Biochemist: The target is a DUF2795 domain-containing protein from unclassified Chloroflexota, possibly just one domain of it: MPLALRQAVQEMQANASAREFLETLDYPVSKPDILANAGEASLADSVQEALTKLPDREYESPEDVAEGLKTVA

The starting nanobody, numbered sequentially along its chain, is: QVQLVESGGGLVQAGGSLTLSCVASGRSFILKSMGWFRQAPGKEREFVAAITSSDGTTNYADSVKGRFTISRDDAKNTVYLQMNSLKPEETAVYYCAARGIIVRVFTVSSAKYWGQGTQVTVSS

Structure prediction before any mutation:
């Protein structure tokens, strides 16, 4: 595969894994608990790094986490 | 839904031993955080012990460390609390509690599923 295509596939897989992970959590869930479960889920390093930047609060849904991630981008 | 059913409570003399069991039933997923809490009359429910399925990490309240042992049998969806060298002040209703994910600190607020409780009475 060309390098650019391989990078695009890897980014798509990382985003799909992140979405799937967020949907498996029991809500409400705190940032520390999100991080604990992310470490077990074999998420890409970039996804785990992004999660560390979440505001330190409770999250009510996968959408709430996604909004939290946008506030730190 | 998940149901938690405790058993093994009863009357025991101070210095004695007792084993509590908690059987989980209902949904067919693994409960990743399970533990025990207790509530004496007129007091708040307090943490006793917790165990995770991911690595078997255990945590104990300082007051029971060295005397109580939590364990689990995932094949039976059961968690146990072995209580040794029991003291009269440990008279309480003991509750099994669980959460479907790993929680870093297992507290009353982080638990999601609760049993009905089992009475433990330690006589002097």
């Amino acid at each position: 595969m060309p390098l650019a295509l391989r990078q695009a596939v890897q980014e798509m897989q990382a985003n799909a894994s992140a979405r799937e992970f967020l949907e498996t959590l029991d809500y409400p869930v705190s940032k520390p608990d999100i991080l604990a479960n992310a470490g077990e889920a074999s998420l890409a390093d970039s996804v785990q790094e992004a999660l560390t930047k979440l505001p330190d609060r409770e999250y009510e849904s996968p959408e709430d986490v996604a909004e939290g991630l946008k506030t730190v981008a | 839904q998940v149901q938690l059913v405790e058993s093994g409570g009863g009357l025991v003399q101070a210095g004695g031993s007792l084993t509590l069991s908690c059987v989980a039933s209902g949904r067919s997923f693994i409960l990743k955080s399970m533990g025990w809490f207790r509530q004496a009359p007129g007091k708040e429910r307090e943490f006793v012990a917790a165990i995770t399925s991911s690595d078997g990490t255990t945590n104990y309240a300082d007051s029971v460390k060295g005397r109580f042992t939590i364990s689990r049998d995932d094949a039976k969806n059961t968690v146990y609390l072995q209580m040794n060298s029991l003291k009269p002040e440990e008279t309480a209703v003991y509750y099994c509690a669980a959460r479907g994910i790993i929680v870093r600190v297992f507290t009353v607020s982080s638990a999601k599923y609760w049993g009905q409780g089992t009475q433990v009475t330690v006589s002097s």

Every structure and every effect on binding discussed here is a computed prediction, not a measurement.

What happens to the nanobody with R99T and G100A, both in CDR3?

Structural biologist: Predicted affinity falls, so we keep the parent sequence. There, the binder's Arg99 forms a salt bridge with target Asp26 and hydrogen bonds to the backbone of Asp26 and Pro28, while Gly100 only grazes Asp26. The mutant has no reliable pose, so its contacts are unknown. Threonine lacks arginine's reach and charge, a plausible cause, but the two swaps can't be separated.

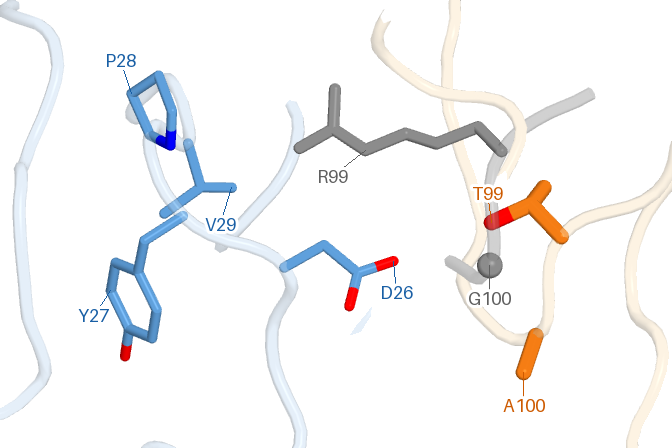
R99T and G100A near target Asp26, Tyr27, Pro28 and Val29, with old side chains gray, new ones orange and target residues blue. These views use one predicted model apiece and draw its polar contacts as dashes; only those that persist from model to model count as bonds in the text.

Biochemist: What about I102L with V103Y, further along CDR3?

Structural biologist: This pair lowers predicted affinity and is dropped. In the parent sequence, Ile102 rests against target Glu40 and makes a backbone hydrogen bond to Asn37, and Val103 lies against Asp33, all on one target helix. The mutant can't be placed with any certainty. Leucine moves a branch point and tyrosine adds a large ring, and either might spoil the fit.

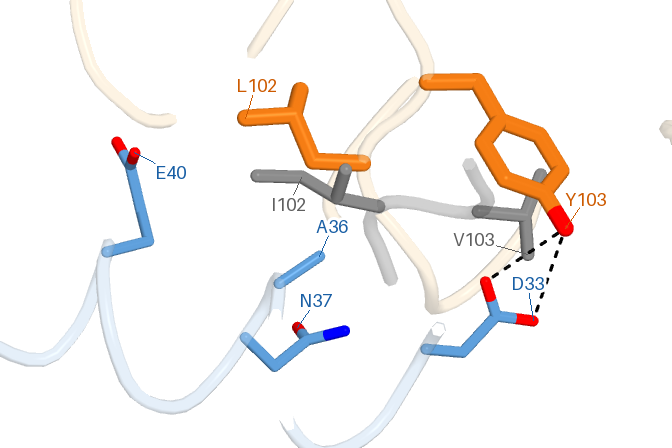
I102L and V103Y beside target Asp33, Ala36, Asn37 and Glu40.

Biochemist: And T52I in CDR2 together with K112R in CDR3?

Structural biologist: Predicted affinity rises, and this mutant becomes the parent sequence. The binder's Lys112 only brushed Asp26 and Tyr27 in a target loop, whereas Arg112 forms a salt bridge with Asp26 and a hydrogen bond to the Pro28 backbone. Arginine's broad guanidinium group is well suited to engaging several oxygens at once. Position 52 has no lasting target contact before or after, though without separate mutants neither swap can take the credit.

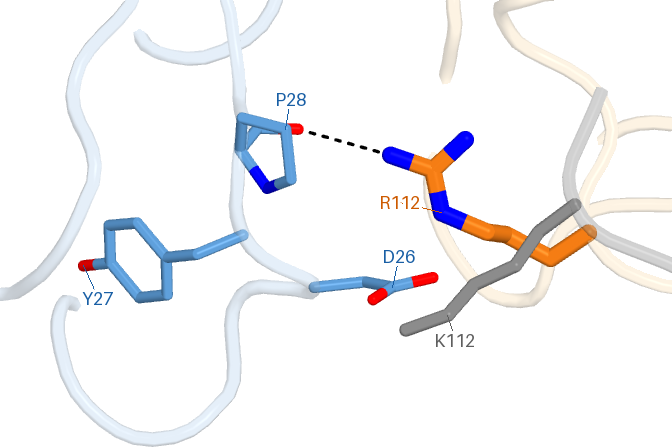
K112R with target Asp26, Tyr27 and Pro28.

Biochemist: How does S54R in CDR2 fare alongside I101Y in CDR3?

Structural biologist: Predicted affinity falls sharply, and neither swap stays. The binder's Ser54 had a hydrogen bond to target Glu40, and Ile101 nestled against Leu25 and Asp26. No dependable pose emerges for the mutant. Arginine could in principle pair with a glutamate, but both new side chains are much larger than the old ones, so crowding at either site is possible.

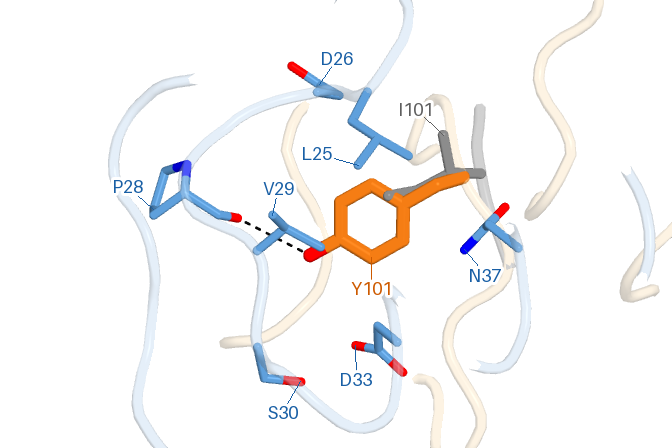
I101Y among target Leu25, Asp26, Pro28, Val29, Ser30, Asp33 and Asn37.

Biochemist: What does R104V do by itself in CDR3?

Structural biologist: It raises predicted affinity, so it joins the parent sequence. The binder's Arg104 leaned on target Ala36 and made a backbone hydrogen bond to Asp33. Val104 keeps that bond and sits against Pro32 instead. The arginine had no salt bridge to lose, and I infer that a compact, nonpolar side chain suits the proline ring better than a long, charged one.

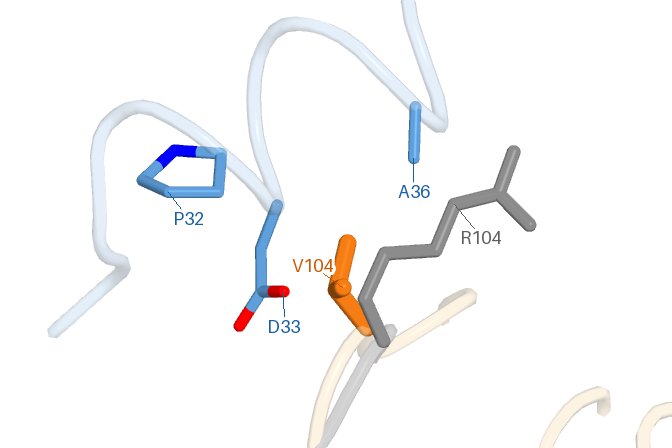
R104V next to target Pro32, Asp33 and Ala36.

Biochemist: Suppose CDR3 takes I101P and V105I.

Structural biologist: There is a large fall in predicted affinity, and the parent sequence stands. Its Ile101 lies against target Asp26, while Val105 hardly reaches Asp33. The mutant's position on the target is unresolved. Proline restricts the backbone and removes an amide hydrogen, so it could distort the loop, although the extra bulk at 105 may also contribute.

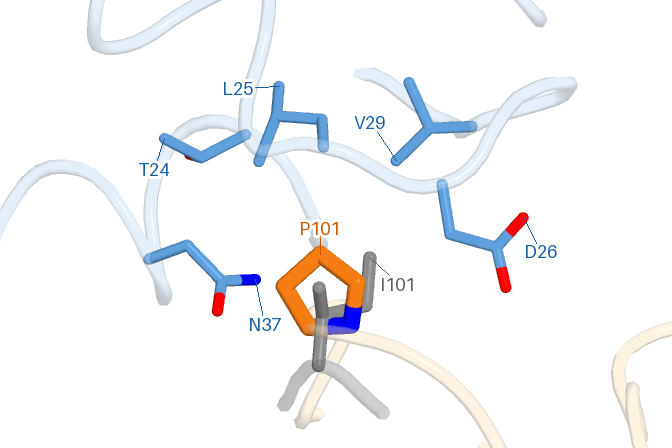
I101P, laid onto the parent sequence's pose, with target Thr24, Leu25, Asp26, Val29 and Asn37.

Biochemist: What if S54R is paired with R99I?

Structural biologist: Predicted affinity falls steeply, and both swaps are discarded. The binder's Ser54 was bonded to target Glu40, and Arg99 held the target loop through packing, a salt bridge to Asp26 and hydrogen bonds to the backbone. There is no trustworthy pose to inspect. Isoleucine's side chain can supply none of those polar bonds, but I can't tell how much harm comes from position 54.

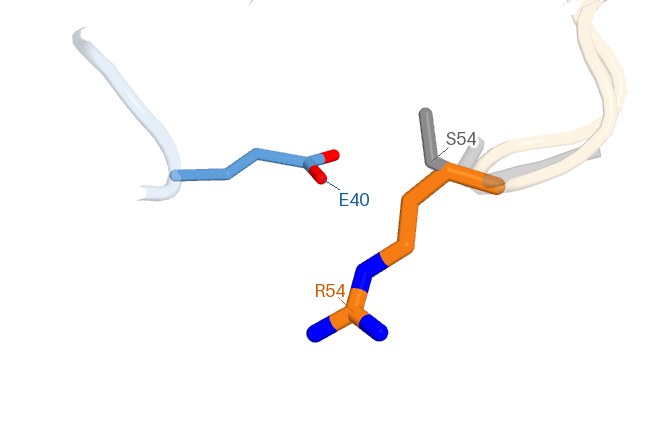
S54R, overlaid on the parent sequence's pose, near target Glu40.

Biochemist: How about V103K alone?

Structural biologist: Predicted affinity falls, so valine stays. The binder's Lys103 lies against target Asp33 as valine did and adds a salt bridge to it, and Ile101 gains contact with Leu25. However, Arg112 loses its hydrogen bond to the Pro28 backbone. Perhaps the new ion pair doesn't repay that loss and the cost of pinning down a flexible lysine. Matching a target charge doesn't guarantee a gain.

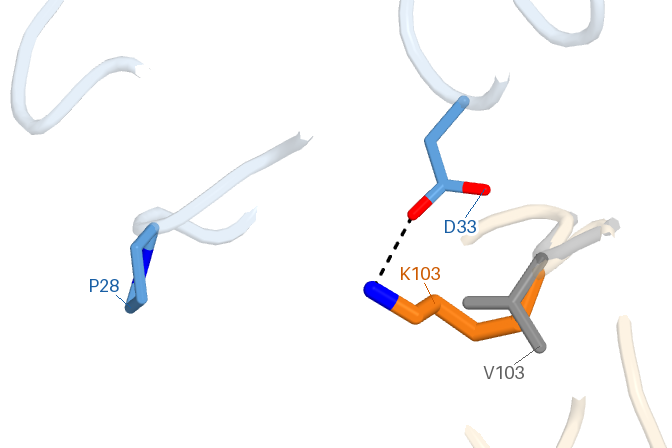
V103K with target Pro28 and Asp33.

Biochemist: And R99M combined with I101V?

Structural biologist: That mutant shows a major fall in predicted affinity and is set aside. The parent sequence's Arg99 and Ile101 both press on target Asp26, but where their replacements sit is uncertain. Methionine is long, yet it can't reproduce arginine's salt bridge or its hydrogen bonds to the target backbone. Valine offers less packing surface than isoleucine, so both swaps could matter.

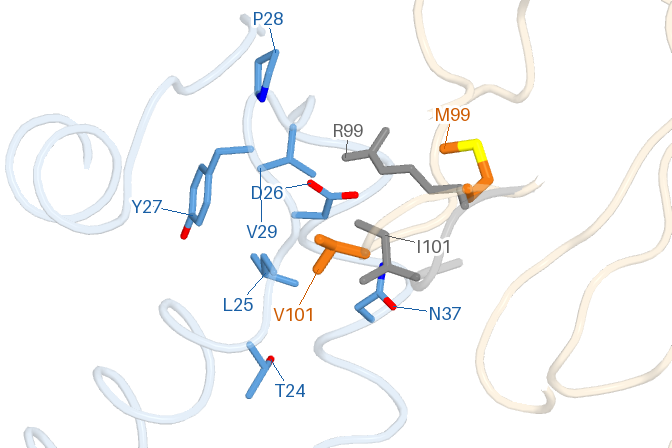
I101V and R99M, laid onto the parent sequence's pose, with target Thr24 through Val29 and Asn37.

Biochemist: What about R99N and I101Y at those same positions?

Structural biologist: Predicted affinity again falls a long way, leaving the parent sequence as it is. No convincing pose shows what replaces the binder's contacts with target Asp26 and Pro28. Asparagine can donate hydrogen bonds, but it is short and neutral, so it may not reach arginine's partners. The tyrosine could also be too bulky for isoleucine's place.

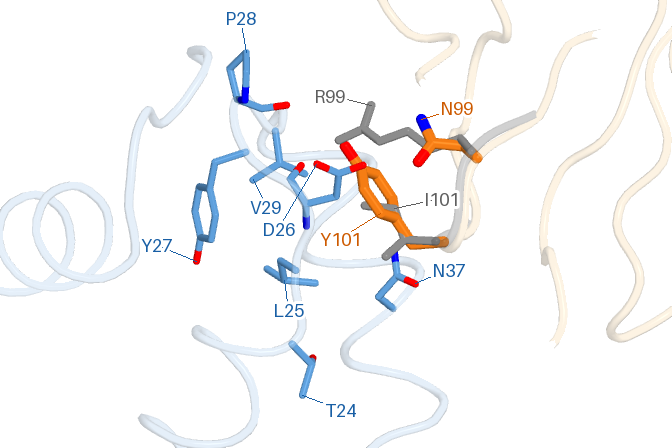
I101Y and R99N, overlaid on the parent sequence's pose, with target Thr24 through Val29 and Asn37.

Biochemist: What comes of D55S in CDR2?

Structural biologist: Predicted affinity is essentially unchanged, and the swap isn't carried forward. Neither aspartate nor serine at binder position 55 makes a persistent contact. Elsewhere, Arg112 trades its hydrogen bond to the target's Pro28 backbone for one to the Tyr27 backbone. Removing a negative charge might seem helpful against an acidic surface, but this one is probably too peripheral to matter.

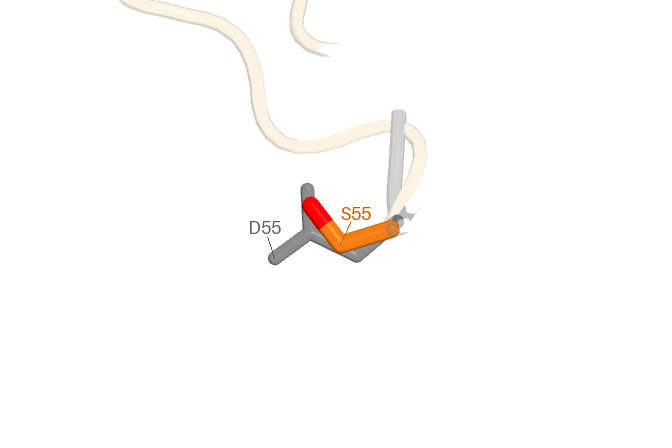
D55S, with no target residue close enough to be drawn.

Biochemist: And V103Y, this time on its own?

Structural biologist: Predicted affinity falls heavily, so we keep Val103. It fits against target Asp33, whereas the tyrosine mutant has no well-defined pose. Here the loss belongs to a single swap. Since lysine also does worse, I infer that this binder position prefers a short side chain, perhaps because CDR3 runs close to the target helix.

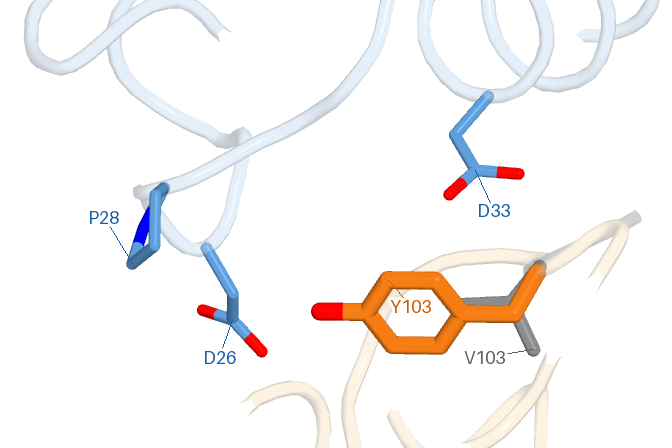
V103Y near target Asp26, Pro28 and Asp33.

Biochemist: What does G100S do in CDR3?

Structural biologist: With it, predicted affinity rises, and the mutant is the new parent sequence. The binder's Gly100 had no sustained contact, and Ser100 only skims target Asp26. The bigger change is next door, where Ile101 now also meets Leu25 and Val29. Serine allows fewer backbone conformations than glycine, so it may steady the loop and seat Ile101 against those hydrophobic target residues.

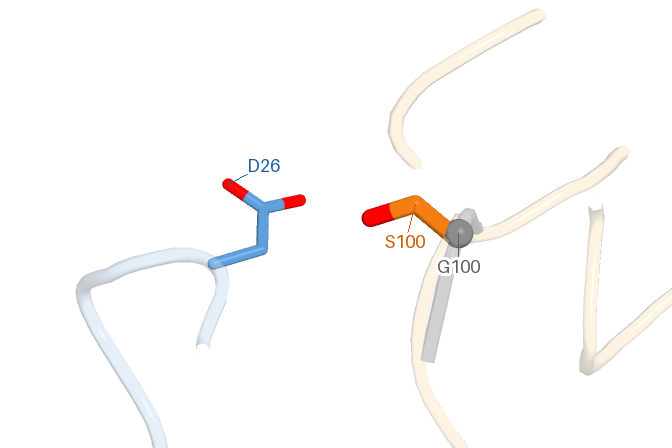
G100S beside target Asp26.

Biochemist: How does S54T with V104F compare?

Structural biologist: Predicted affinity falls far below that of the parent sequence, and both swaps go. The binder's Ser54 made a hydrogen bond to target Glu40, which Thr54 scarcely reaches. Phe104 keeps valine's contact with Pro32 and its backbone bond to Asp33. Threonine's extra methyl may misalign the hydroxyl, or the ring may fit poorly despite its contacts. This mutant doesn't distinguish the two.

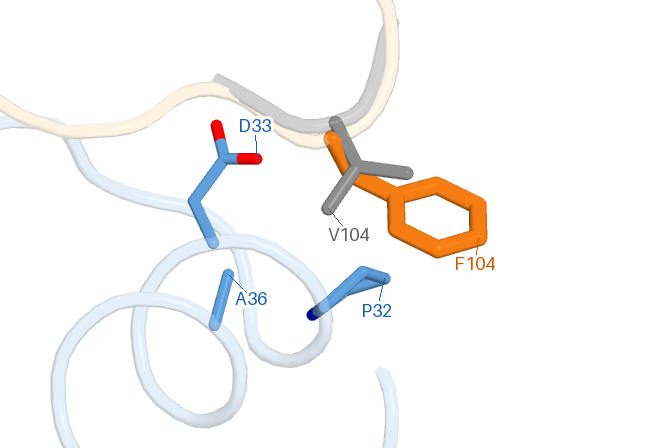
V104F with target Pro32, Asp33 and Ala36.

Biochemist: And V104W alone?

Structural biologist: The fall in predicted affinity is large, so valine remains. The binder's Val104 touches target Pro32 and bonds through its backbone to Asp33, but the tryptophan mutant can't be positioned reliably. Valine outperforms both arginine and tryptophan, and the phenylalanine mutant is consistent with that. Size seems to matter here as well as hydrophobicity.

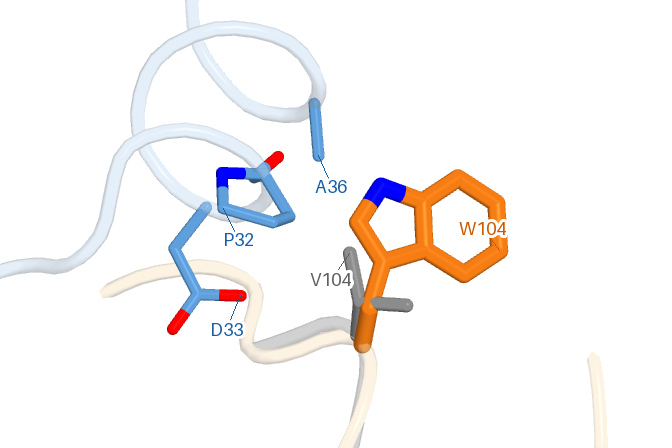
V104W next to target Pro32, Asp33 and Ala36.

Biochemist: What about R99K, which keeps the positive charge?

Structural biologist: Predicted affinity falls sharply, and Arg99 is retained. The binder's Lys99 still lies against target Asp26, but the salt bridge and the hydrogen bonds to the Asp26 and Pro28 backbone are gone. Ser54 also lets go of Glu40, and Arg112 of Pro28. Charge alone appears insufficient. The planar guanidinium group probably provides an arrangement of donors that lysine's single amino group can't match.

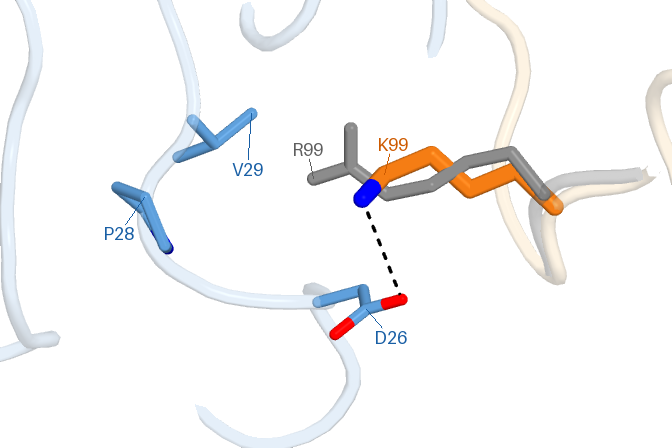
R99K with target Asp26, Pro28 and Val29.

Biochemist: Suppose CDR3 takes both I101F and V103F.

Structural biologist: That brings a steep fall in predicted affinity, so the parent sequence is unchanged. Its Ile101 fits against target Leu25, Asp26 and Val29, and its Val103 against Asp33. The mutant yields no credible pose. Two rigid rings may overfill the space that the branched side chains occupy, which agrees with V103Y but doesn't establish what the swap at 101 does alone.

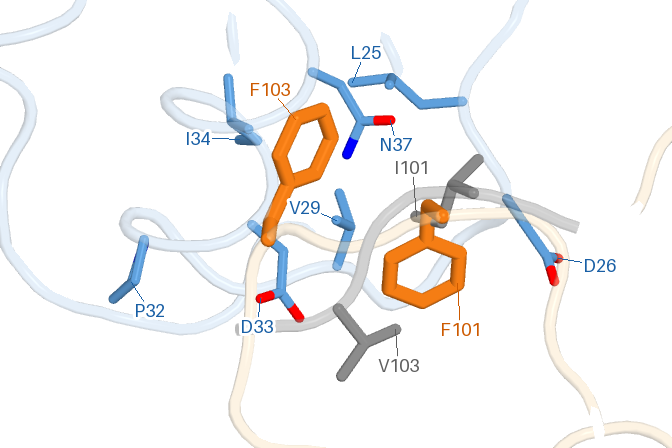
I101F and V103F, laid onto the parent sequence's pose, with target Leu25, Asp26, Val29, Pro32, Asp33, Ile34 and Asn37.

Biochemist: What happens with I102R?

Structural biologist: Predicted affinity falls, and isoleucine stays. The binder's Ile102 lies across target Ala36, Asn37 and Glu40. Arg102 keeps the backbone bond to Asn37 and gains a salt bridge with Glu40, but it packs only against Ala36, and Ile101 loses touch with Val29. As with V103K, a new ion pair seems not to make up for what is disturbed around it.

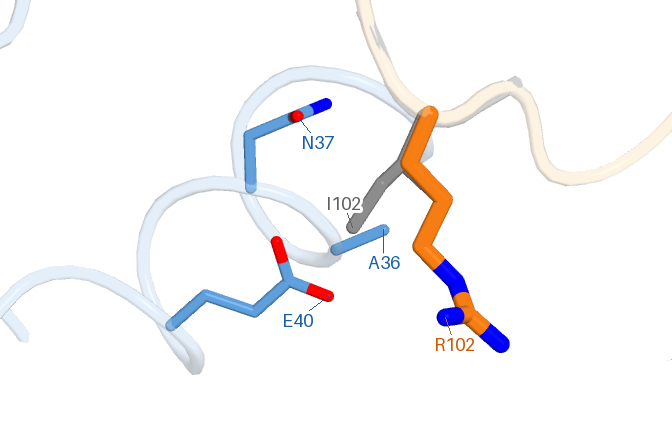
I102R beside target Ala36, Asn37 and Glu40.

Biochemist: And R112I?

Structural biologist: Predicted affinity falls greatly, so the swap is rejected. The binder's Arg112 had a salt bridge with target Asp26 and a hydrogen bond to the Pro28 backbone. Ile112 holds no stable contact, and the nanobody shifts on the target. This suggests that Arg112 helps fix the binder's orientation, and it supports K112R as the useful half of the earlier pair.

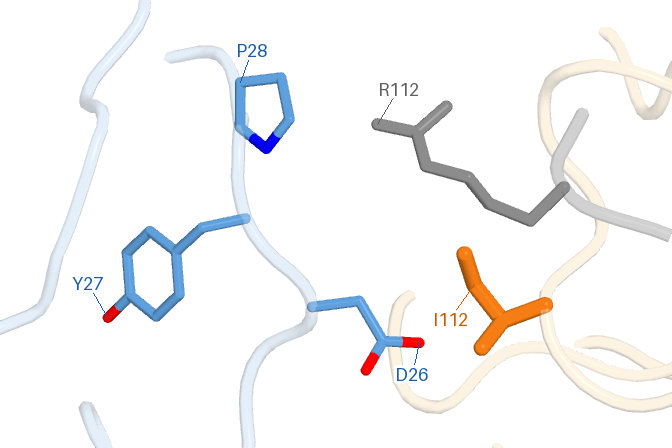
R112I near target Asp26, Tyr27 and Pro28.

Biochemist: Which design is best overall?

Structural biologist: The one carrying T52I, G100S, R104V and K112R. Its predicted affinity is far above the starting nanobody's, and its interface is modelled with confidence. The sequence is: QVQLVESGGGLVQAGGSLTLSCVASGRSFILKSMGWFRQAPGKEREFVAAIISSDGTTNYADSVKGRFTISRDDAKNTVYLQMNSLKPEETAVYYCAARSIIVVVFTVSSARYWGQGTQVTVSS

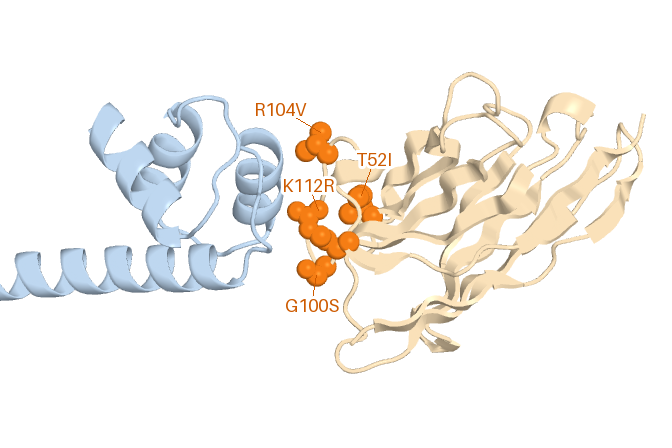
The whole final complex, with the target pale blue, the binder pale orange and side chains that differ from the start as orange spheres.

Biochemist: So what does this target want from a binder?

Structural biologist: The predictions favor arginines at binder positions 99 and 112, both pairing with target Asp26 and donating hydrogen bonds to that loop's backbone. Between them, they favor compact, branched, nonpolar side chains: Ile101 against target Leu25, Asp26 and Val29, Ile102 across Ala36, Asn37 and Glu40, Val103 against Asp33, and Val104 against Pro32. The binder's backbone at 102 and 104 adds hydrogen bonds to Asn37 and Asp33. Serine at 100 seems to support this packing, and Ser54 bonds to target Glu40, although positions 54 and 101 are never changed alone.

They argue against replacing either arginine, even with lysine at 99, against aromatic rings at 103 and 104, and against giving up the nonpolar side chains at 102 or 103 for a salt bridge to the target's acidic helix.